Minibinder design against Riesia sulfurtransferase

Target, a sulfurtransferase from Riesia: MNELKKDLYKKDKEGFIKYPENWNQKVAFELAKLEGIELTMDHWKIINLIRKFYFKFGIFPKMRDLDEFLYKMYGNRLSSRKLYQLFPKNPIFQASKIAGLPKPTVCI

Starting binder: NEEEEKEDKQLLAFIKFVAQNPEDDIEDLKEAFELAKELIKKADPKGKKKLIPILIKLAKRIEKLEEKEQ

In silico complex, binder last:
Amino acid sequence: MNELKKDLYKKDKEGFIKYPENWNQKVAFELAKLEGIELTMDHWKIINLIRKFYFKFGIFPKMRDLDEFLYKMYGNRLSSRKLYQLFPKNPIFQASKIAGLPKPTVCI
Amino acid sequence: NEEEEKEDKQLLAFIKFVAQNPEDDIEDLKEAFELAKELIKKADPKGKKKLIPILIKLAKRIEKLEEKEQ
């Protein structure tokens, strides 16, 4: 059972899955567990936002884009401090990984 | 056990996120609805009291979207 799921979302050495189209909430939980992150509602807001941004524009959001789109989509803002509390190493990098997106190639 | 409790807590966070998400995605709504039903089956009475309103909210949103698809 678990081995079949691992084949569907095989990761590279940095934890990015190869086939974003096979992503779902179960895959997101597994990727978050590997990052040491317990997903909360705020995590899901960022994950959902990054996926929608990427599929709409074909590029990854910068921190400023996240702030603007969080307000536009949810009516609330999350400070940079809160974003790093949610994703301690790097909000864009870790959230993109958990969102099942390709590895970002641009520093943010 | 602790691992199962952490997983259930994270599932609840996803369900609540979908229920409160202003964007209507019928696939997400249906998935959250099914997950909420599964959590309700194993929840204690206090947990059921919290989950039932969420389940009803999800069901109403799904019904409304299916009406518009006619």
């Amino acid at each position: 059972m678990n081995e079949l799921k691992k084949d569907l979302y095989k990761k590279d050495k940095e934890g990015f899955i190869k086939y974003p189209e096979n992503w779902n909430q179960k895959v997101a939980f597994e990727l978050a567990k590997l990052e040491g992150i317990e997903l909360t509602m705020d995590h899901w807001k960022i994950i959902n936002l990054i996926r929608k941004f990427y599929f709409k524009f074909g590029i990854f959001p910068k921190m400023r884009d996240l702030d603007e789109f969080l307000y536009k989509m949810y009516g609330n803002r999350l400070s940079s401090r809160k974003l790093y509390q949610l994703f301690p190493k790097n909000p864009i990098f870790q959230a993109s990984k958990i969102a099942g997106l390709p590895k970002p190639t641009v520093c943010i | 056990n602790e691992e199962e409790e952490k997983e259930d807590k994270q599932l609840l966070a996803f369900i609540k996120f979908v229920a409160q998400n202003p964007e209507d995605d019928i696939e997400d709504l249906k998935e959250a609805f099914e997950l909420a039903k599964e959590l309700i089956k194993k929840a204690d009475p206090k947990g059921k009291k919290k989950l039932i309103p969420i389940l009803i909210k999800l069901a109403k949103r799904i019904e409304k979207l299916e009406e518009k698809e006619q």

All structures here are computed, and the effect of each mutation is inferred from the predicted interface rather than measured.

1. P22L/E31N gives a far better predicted binder and becomes the baseline. The binder's loop loses the contact of Pro22 with target Tyr74, and in helix 2, Asn31 only grazes target Gln25, to which Glu31 was hydrogen bonded. Meanwhile Gln10 in helix 1 gains packing against target Leu39 and a backbone hydrogen bond to target Trp44. The benefit may therefore be indirect, through a better seating of helix 1.

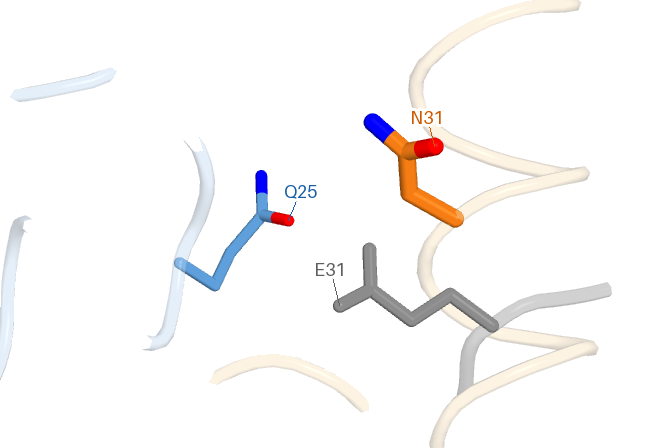
E31N beside target Gln25, with the old side chain in gray, the new one in orange and the target residue in blue. These views use one predicted model apiece and draw its polar contacts as dashes; the text follows the consensus of the predictions, so the two can differ.

2. Q10H/L11W/A13L/F17V scores far below the baseline. The binder cannot be placed reliably, so its new contacts are unknown. All four original residues touch the target, with Phe17 alone spanning target Met41, Trp44, Lys45, Asn48 and Tyr74, and no single mutation can be blamed.

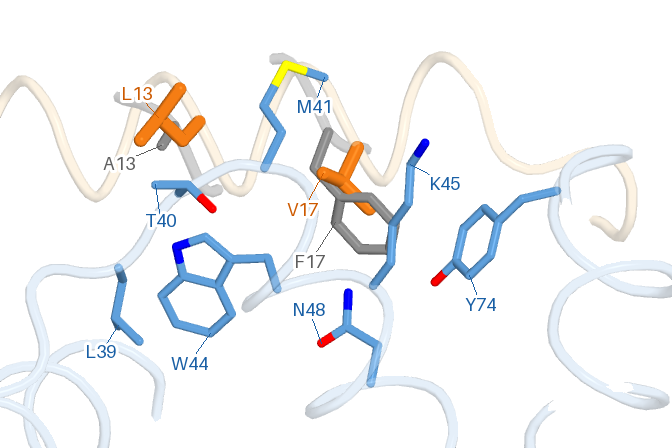
F17V and A13L near target Thr40, Met41, Trp44 and Tyr74.

3. With A13I/E38N, the modelled interface deteriorates sharply. Binder Ala13 fits against target Thr40 and Met41, whereas the branched Ile13 keeps only Thr40, perhaps for lack of room. In helix 2, neutral Asn38 gives up the salt bridge from binder Glu38 to target Lys26.

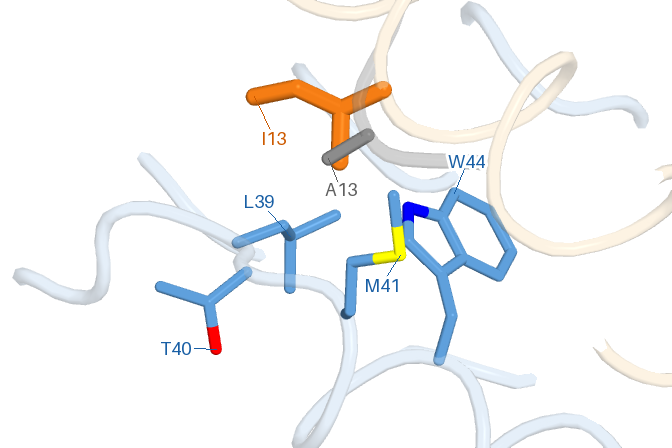
A13I beside target Leu39, Thr40, Met41 and Trp44.

4. L11A/A13R/F14M/F17Y is predicted to be strongly deleterious. No dependable binding position emerges. Plausible causes include putting a long, charged arginine in place of Ala13 and removing the Phe14 ring from target Gln25 and Trp44.

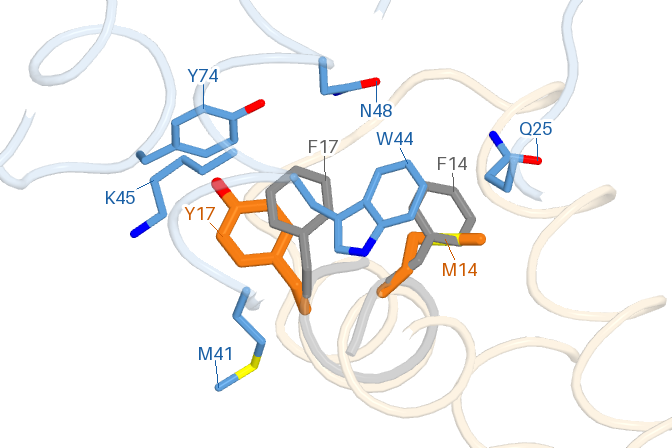
F17Y and F14M, laid onto the baseline's pose, near target Gln25, Trp44 and Tyr74.

5. For E3T/K9H/Q10I/F14Y, the predicted effect is large and negative. Binder positions 3 and 9 lose their salt bridges to target Lys33 and Glu38, respectively. Ile10 retains the packing of Gln10, but its nonpolar side chain cannot hydrogen bond to the backbone of target Leu39. These losses may outweigh the new hydrogen bond from Tyr14 to target Gln25.

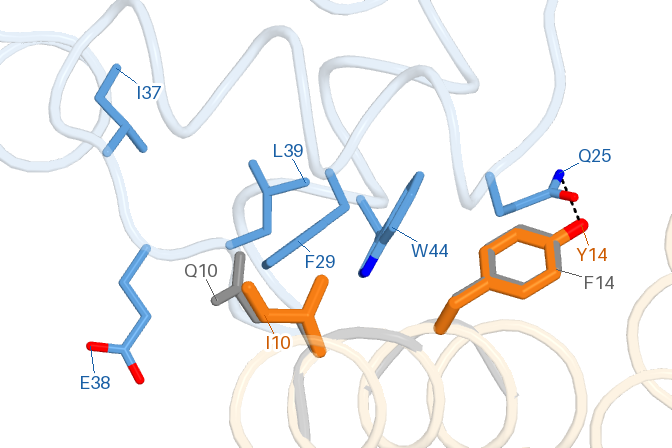
Q10I and F14Y with target Gln25, Phe29, Leu39 and Trp44.

6. Q10N/A13V is a poorer predicted binder than the baseline. Asn10 keeps an amide but is one carbon shorter, which probably explains why it misses both target Glu38 and the hydrogen bond to the target's Leu39 backbone. Val13 preserves the contacts of alanine, although neighbouring Phe17 loses target Met41.

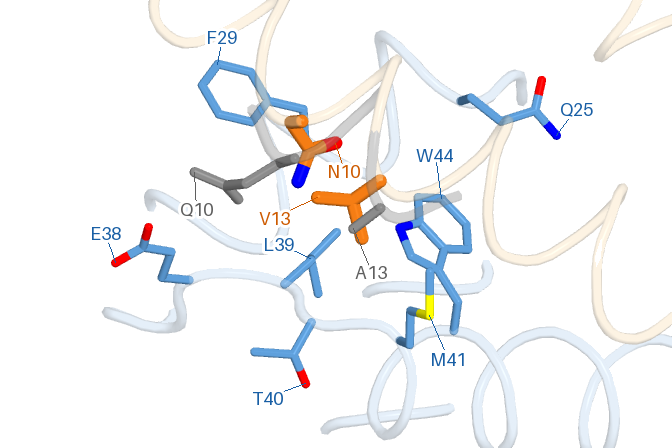
Q10N and A13V with target Phe29, Leu39, Thr40 and Met41.

7. A13V/F14Y/K16V/F17I scores below the baseline. Val13 trades target Thr40 for Trp44, and Tyr14 hydrogen bonds to target Gln25. Val16 loses the contact of Lys16 with target Met41, and Ile17 loses target Trp44 and Asn48, suggesting that a compact, branched side chain covers this patch less well than a ring.

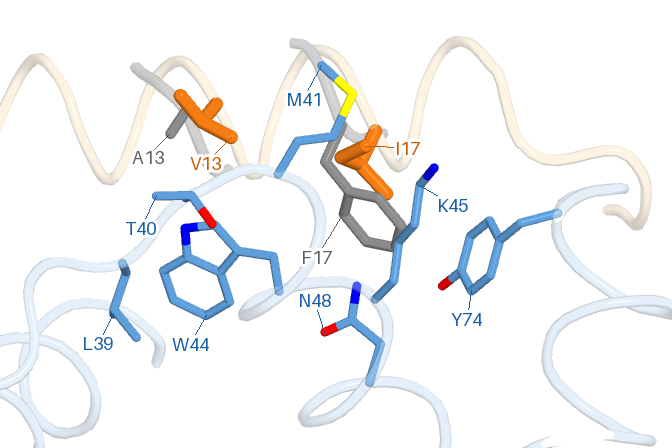
F17I and A13V near target Met41, Trp44, Lys45 and Asn48.

8. K9A/Q10N/A13F/N31S has a strongly negative predicted effect. Ala9 cannot form the salt bridge to target Glu38, and Asn10 again lacks the hydrogen bond to target Leu39. Phe13 still touches target Thr40 and Met41, but binder Phe17 and Gln20 both lose Met41, as if crowded out. Ser31, like Asn31, only brushes target Gln25.

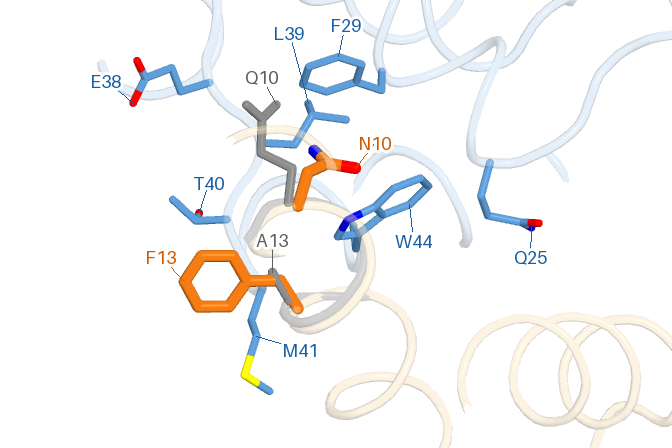
Q10N and A13F with target Phe29, Leu39, Thr40 and Met41.

9. D28N/E38W yields a much poorer predicted binder. Asn28 loses the hydrogen bond to target Asn48 and the salt bridge to target Lys52, while Trp38 finds nothing to replace the bridge to target Lys26. Binder Glu3 and Asp25 lose their salt bridges too. The two acids of helix 2 probably help hold the binder against the target's lysines.

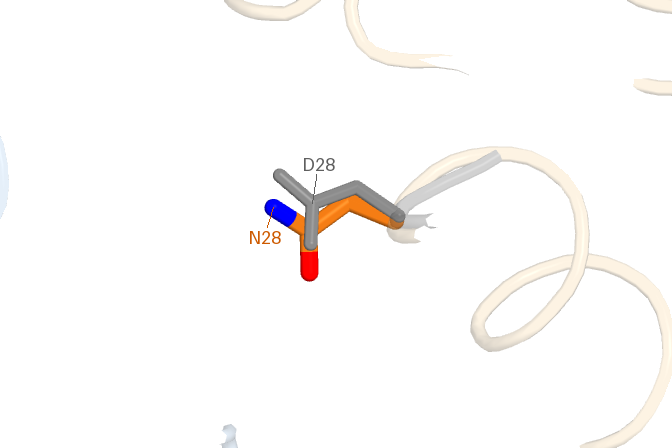
D28N, with the baseline binder laid onto the new pose and no target residue close enough to draw.

10. With E7M/F14Y/N21S/K57I, the modelled interface improves, and this design becomes the baseline. Met7 keeps target Phe29 and also lies against target Lys26. Tyr14 preserves the ring's packing on target Gln25 and Trp44 and adds a hydrogen bond to Gln25. Ser21 largely withdraws from target Tyr74, and position 57 in helix 3 makes no lasting contact before or after. Met7 and Tyr14 are plausible contributors, but neither is tested alone.

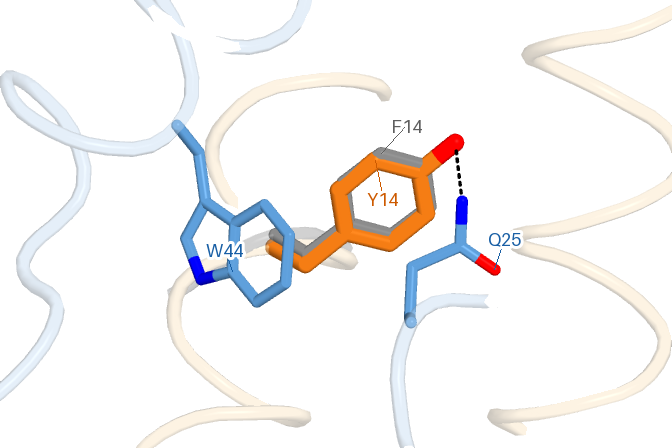
F14Y beside target Gln25 and Trp44.

11. K6F/Q10H/L11D/F17L scores far below the new baseline. The binder's placement is too uncertain to read contacts from. As in step 2, Gln10, Leu11 and Phe17 are replaced together, here with a short, charged aspartate where leucine rests against target Gln25 and Lys26.

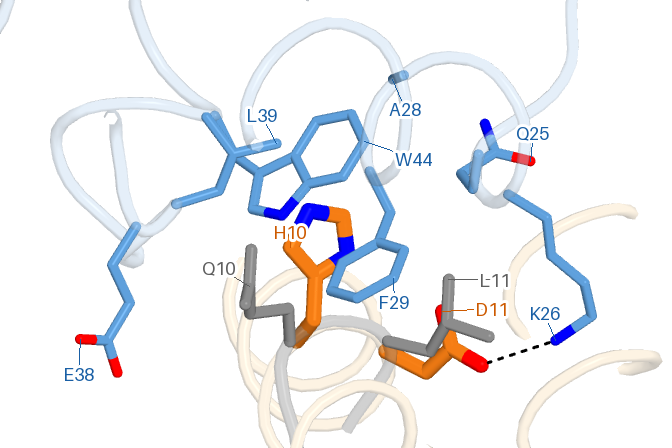
Q10H and L11D near target Gln25, Lys26, Phe29 and Leu39.

12. M7Y/Q10D/F17W/E38M is predicted to be highly deleterious. Tyr7 keeps the contacts of methionine, but Trp17 loses target Tyr74 and Met38 forfeits the salt bridge to target Lys26. Asp10 retains both hydrogen bonds of Gln10 yet no longer touches target Glu38, possibly because the two acids repel.

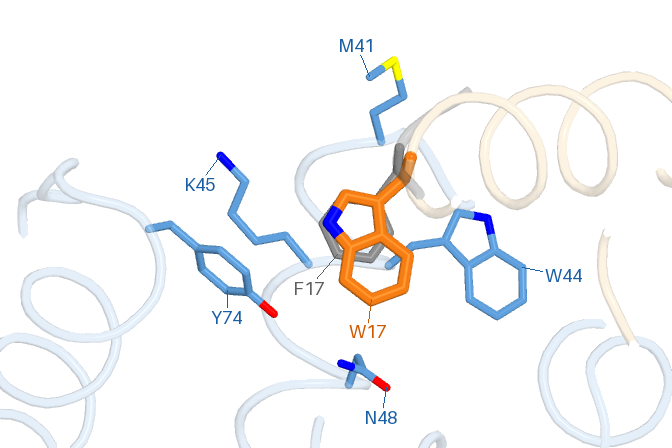
F17W among target Met41, Trp44, Lys45, Asn48 and Tyr74.

13. E3D/F17M/Q20E/L35V is predicted to be neutral, and the baseline is kept. Asp3 still pairs with target Lys33 and Glu20 still touches target Met41, while the smaller Val35 hardly reaches target Gln25. Met17 covers the ring's patch except for target Met41, and binder Leu22 gains a backbone-to-backbone hydrogen bond with target Met73. Gains and losses may cancel.

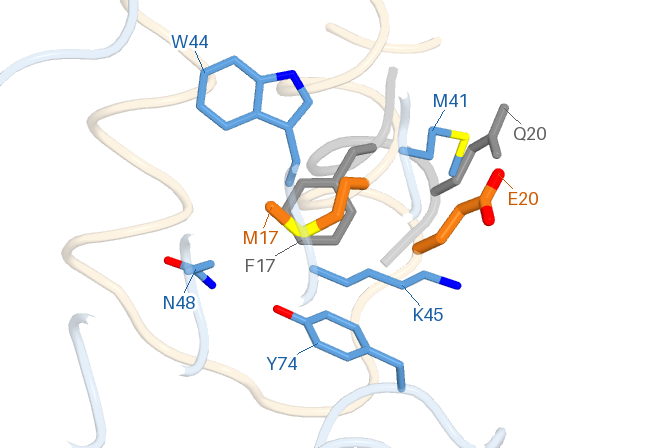
F17M and Q20E near target Met41, Trp44 and Tyr74.

14. The predicted effect of K9R/L11Y is negative. Arg9 forms a salt bridge with target Glu38, which Lys9 only skims in this baseline. However, Tyr11 leaves target Gln25 and Lys26 for Phe29, Met7 loses target Lys26, and Gln10 loses its backbone hydrogen bond to target Trp44. The bulky ring may shift helix 1.

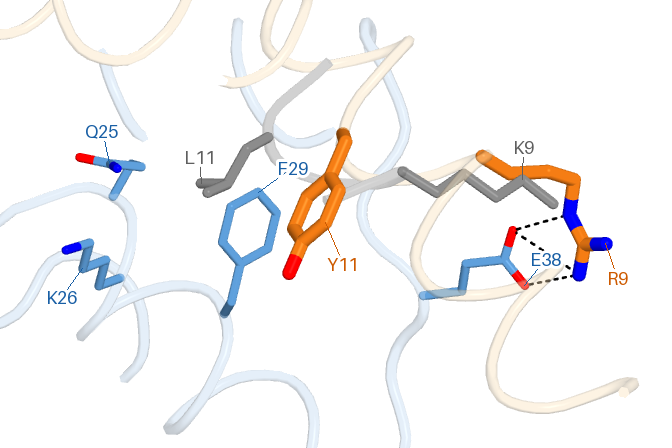
L11Y and K9R with target Gln25, Lys26, Phe29 and Glu38.

15. E3Y/Q10M/K16E/E38D makes a poorer predicted binder. Tyr3 exchanges the salt bridge to target Lys33 for contacts with target Phe29 and Glu30, and Glu16 stays on target Met41. Met10 packs like glutamine but lacks its hydrogen bond to target Leu39. Asp38 keeps its charge yet loses target Lys26, suggesting that this salt bridge needs the length of glutamate.

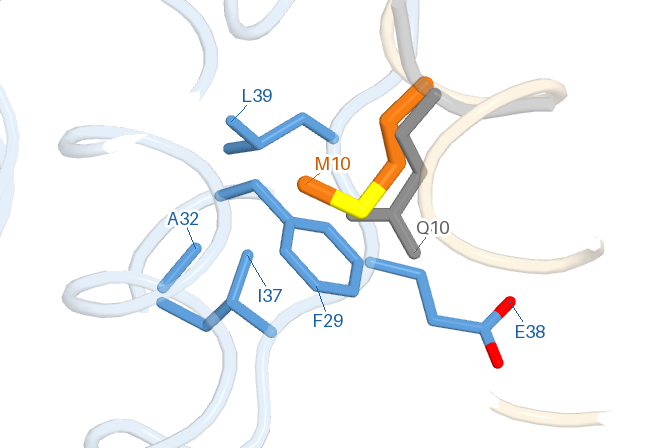
Q10M beside target Phe29, Glu38 and Leu39.

16. F17M/K64D scores about level with the baseline and is not carried forward. Flexible, nonpolar Met17 reaches every target residue that Phe17 does, and position 64 stays out of the interface. In the binder's loop, Leu22 gains contact with target Met73, while Glu23 loses its salt bridge to target Lys52.

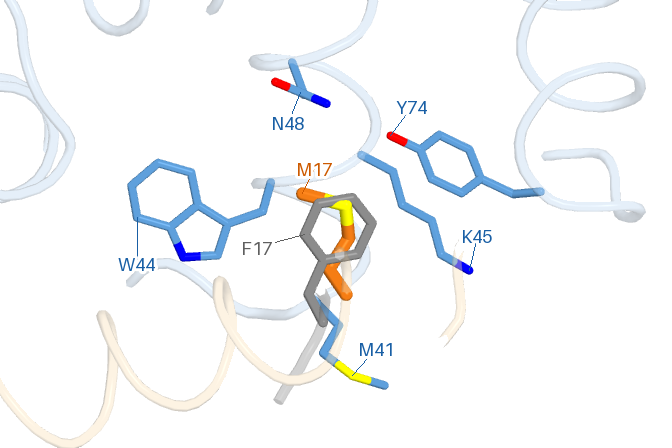
F17M among target Met41, Trp44, Lys45, Asn48 and Tyr74.

17. K16Q/F17M leaves the modelled interface about as good as before, so the baseline stands. Met17 and the loop behave as in step 16. Gln16 lies against target Met41 as lysine does, which suggests that this contact does not need a positive charge.

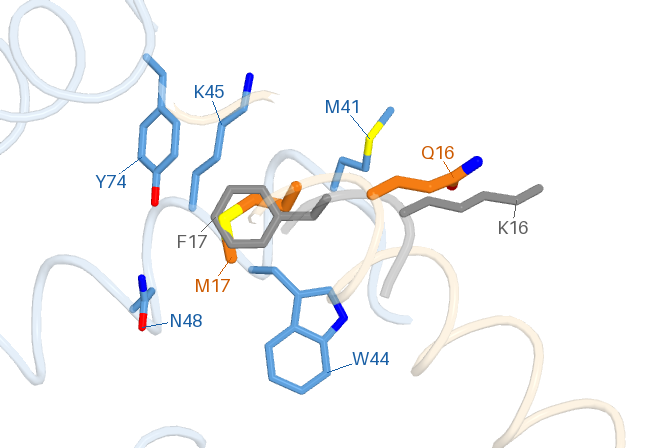
F17M and K16Q near target Met41, Trp44 and Tyr74.

18. E3D/F17M has an essentially neutral predicted effect and is not adopted. Asp3 keeps the salt bridge to target Lys33 and avoids the nearby like charge of target Glu30, with no evident net benefit. Met17 again reproduces the contacts of phenylalanine.

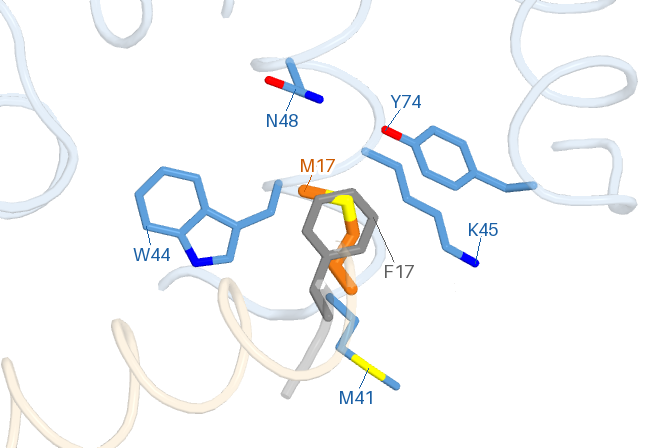
F17M with target Met41, Trp44, Lys45, Asn48 and Tyr74.

The best design is that of step 10, carrying E7M/F14Y/N21S/P22L/E31N/K57I. It is a far better predicted binder than the starting design, and its interface is modelled with confidence.

Final binder: NEEEEKMDKQLLAYIKFVAQSLEDDIEDLKNAFELAKELIKKADPKGKKKLIPILIILAKRIEKLEEKEQ

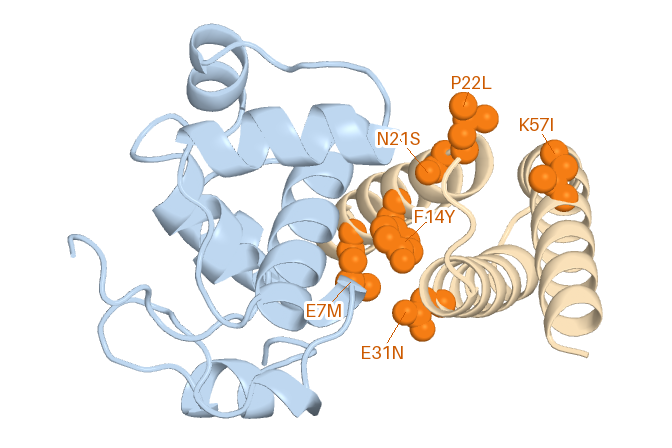
The final complex, with the target in pale blue, the binder in pale orange and the side chains that differ from the start as orange spheres.

The predictions favor a binder whose helix 1 carries most of the interface. Position 10 suits glutamine, which packs against target Phe29, Glu38 and Leu39 and hydrogen bonds to the Leu39 backbone. Position 13 suits a small alanine against target Thr40 and Met41, and position 11 a leucine against target Gln25 and Lys26. Position 17 takes phenylalanine or methionine, nonpolar side chains that reach both target Trp44 and Tyr74. Met7 on target Phe29 and Tyr14 on target Gln25 are favored as part of one set of mutations, as are binder Leu22 and Asn31 as a pair.

Around this core, the predictions favor acids facing the target's lysines: binder Glu38 for Lys26, binder Asp25 and Asp28 for Lys52, and either acid at position 3 for Lys33. They argue against replacing binder Gln10 or Leu11, enlarging Ala13, neutralizing Asp28, or shortening or neutralizing the binder's Glu38. Because every step combines mutations, these preferences are inferences from the pattern of outcomes.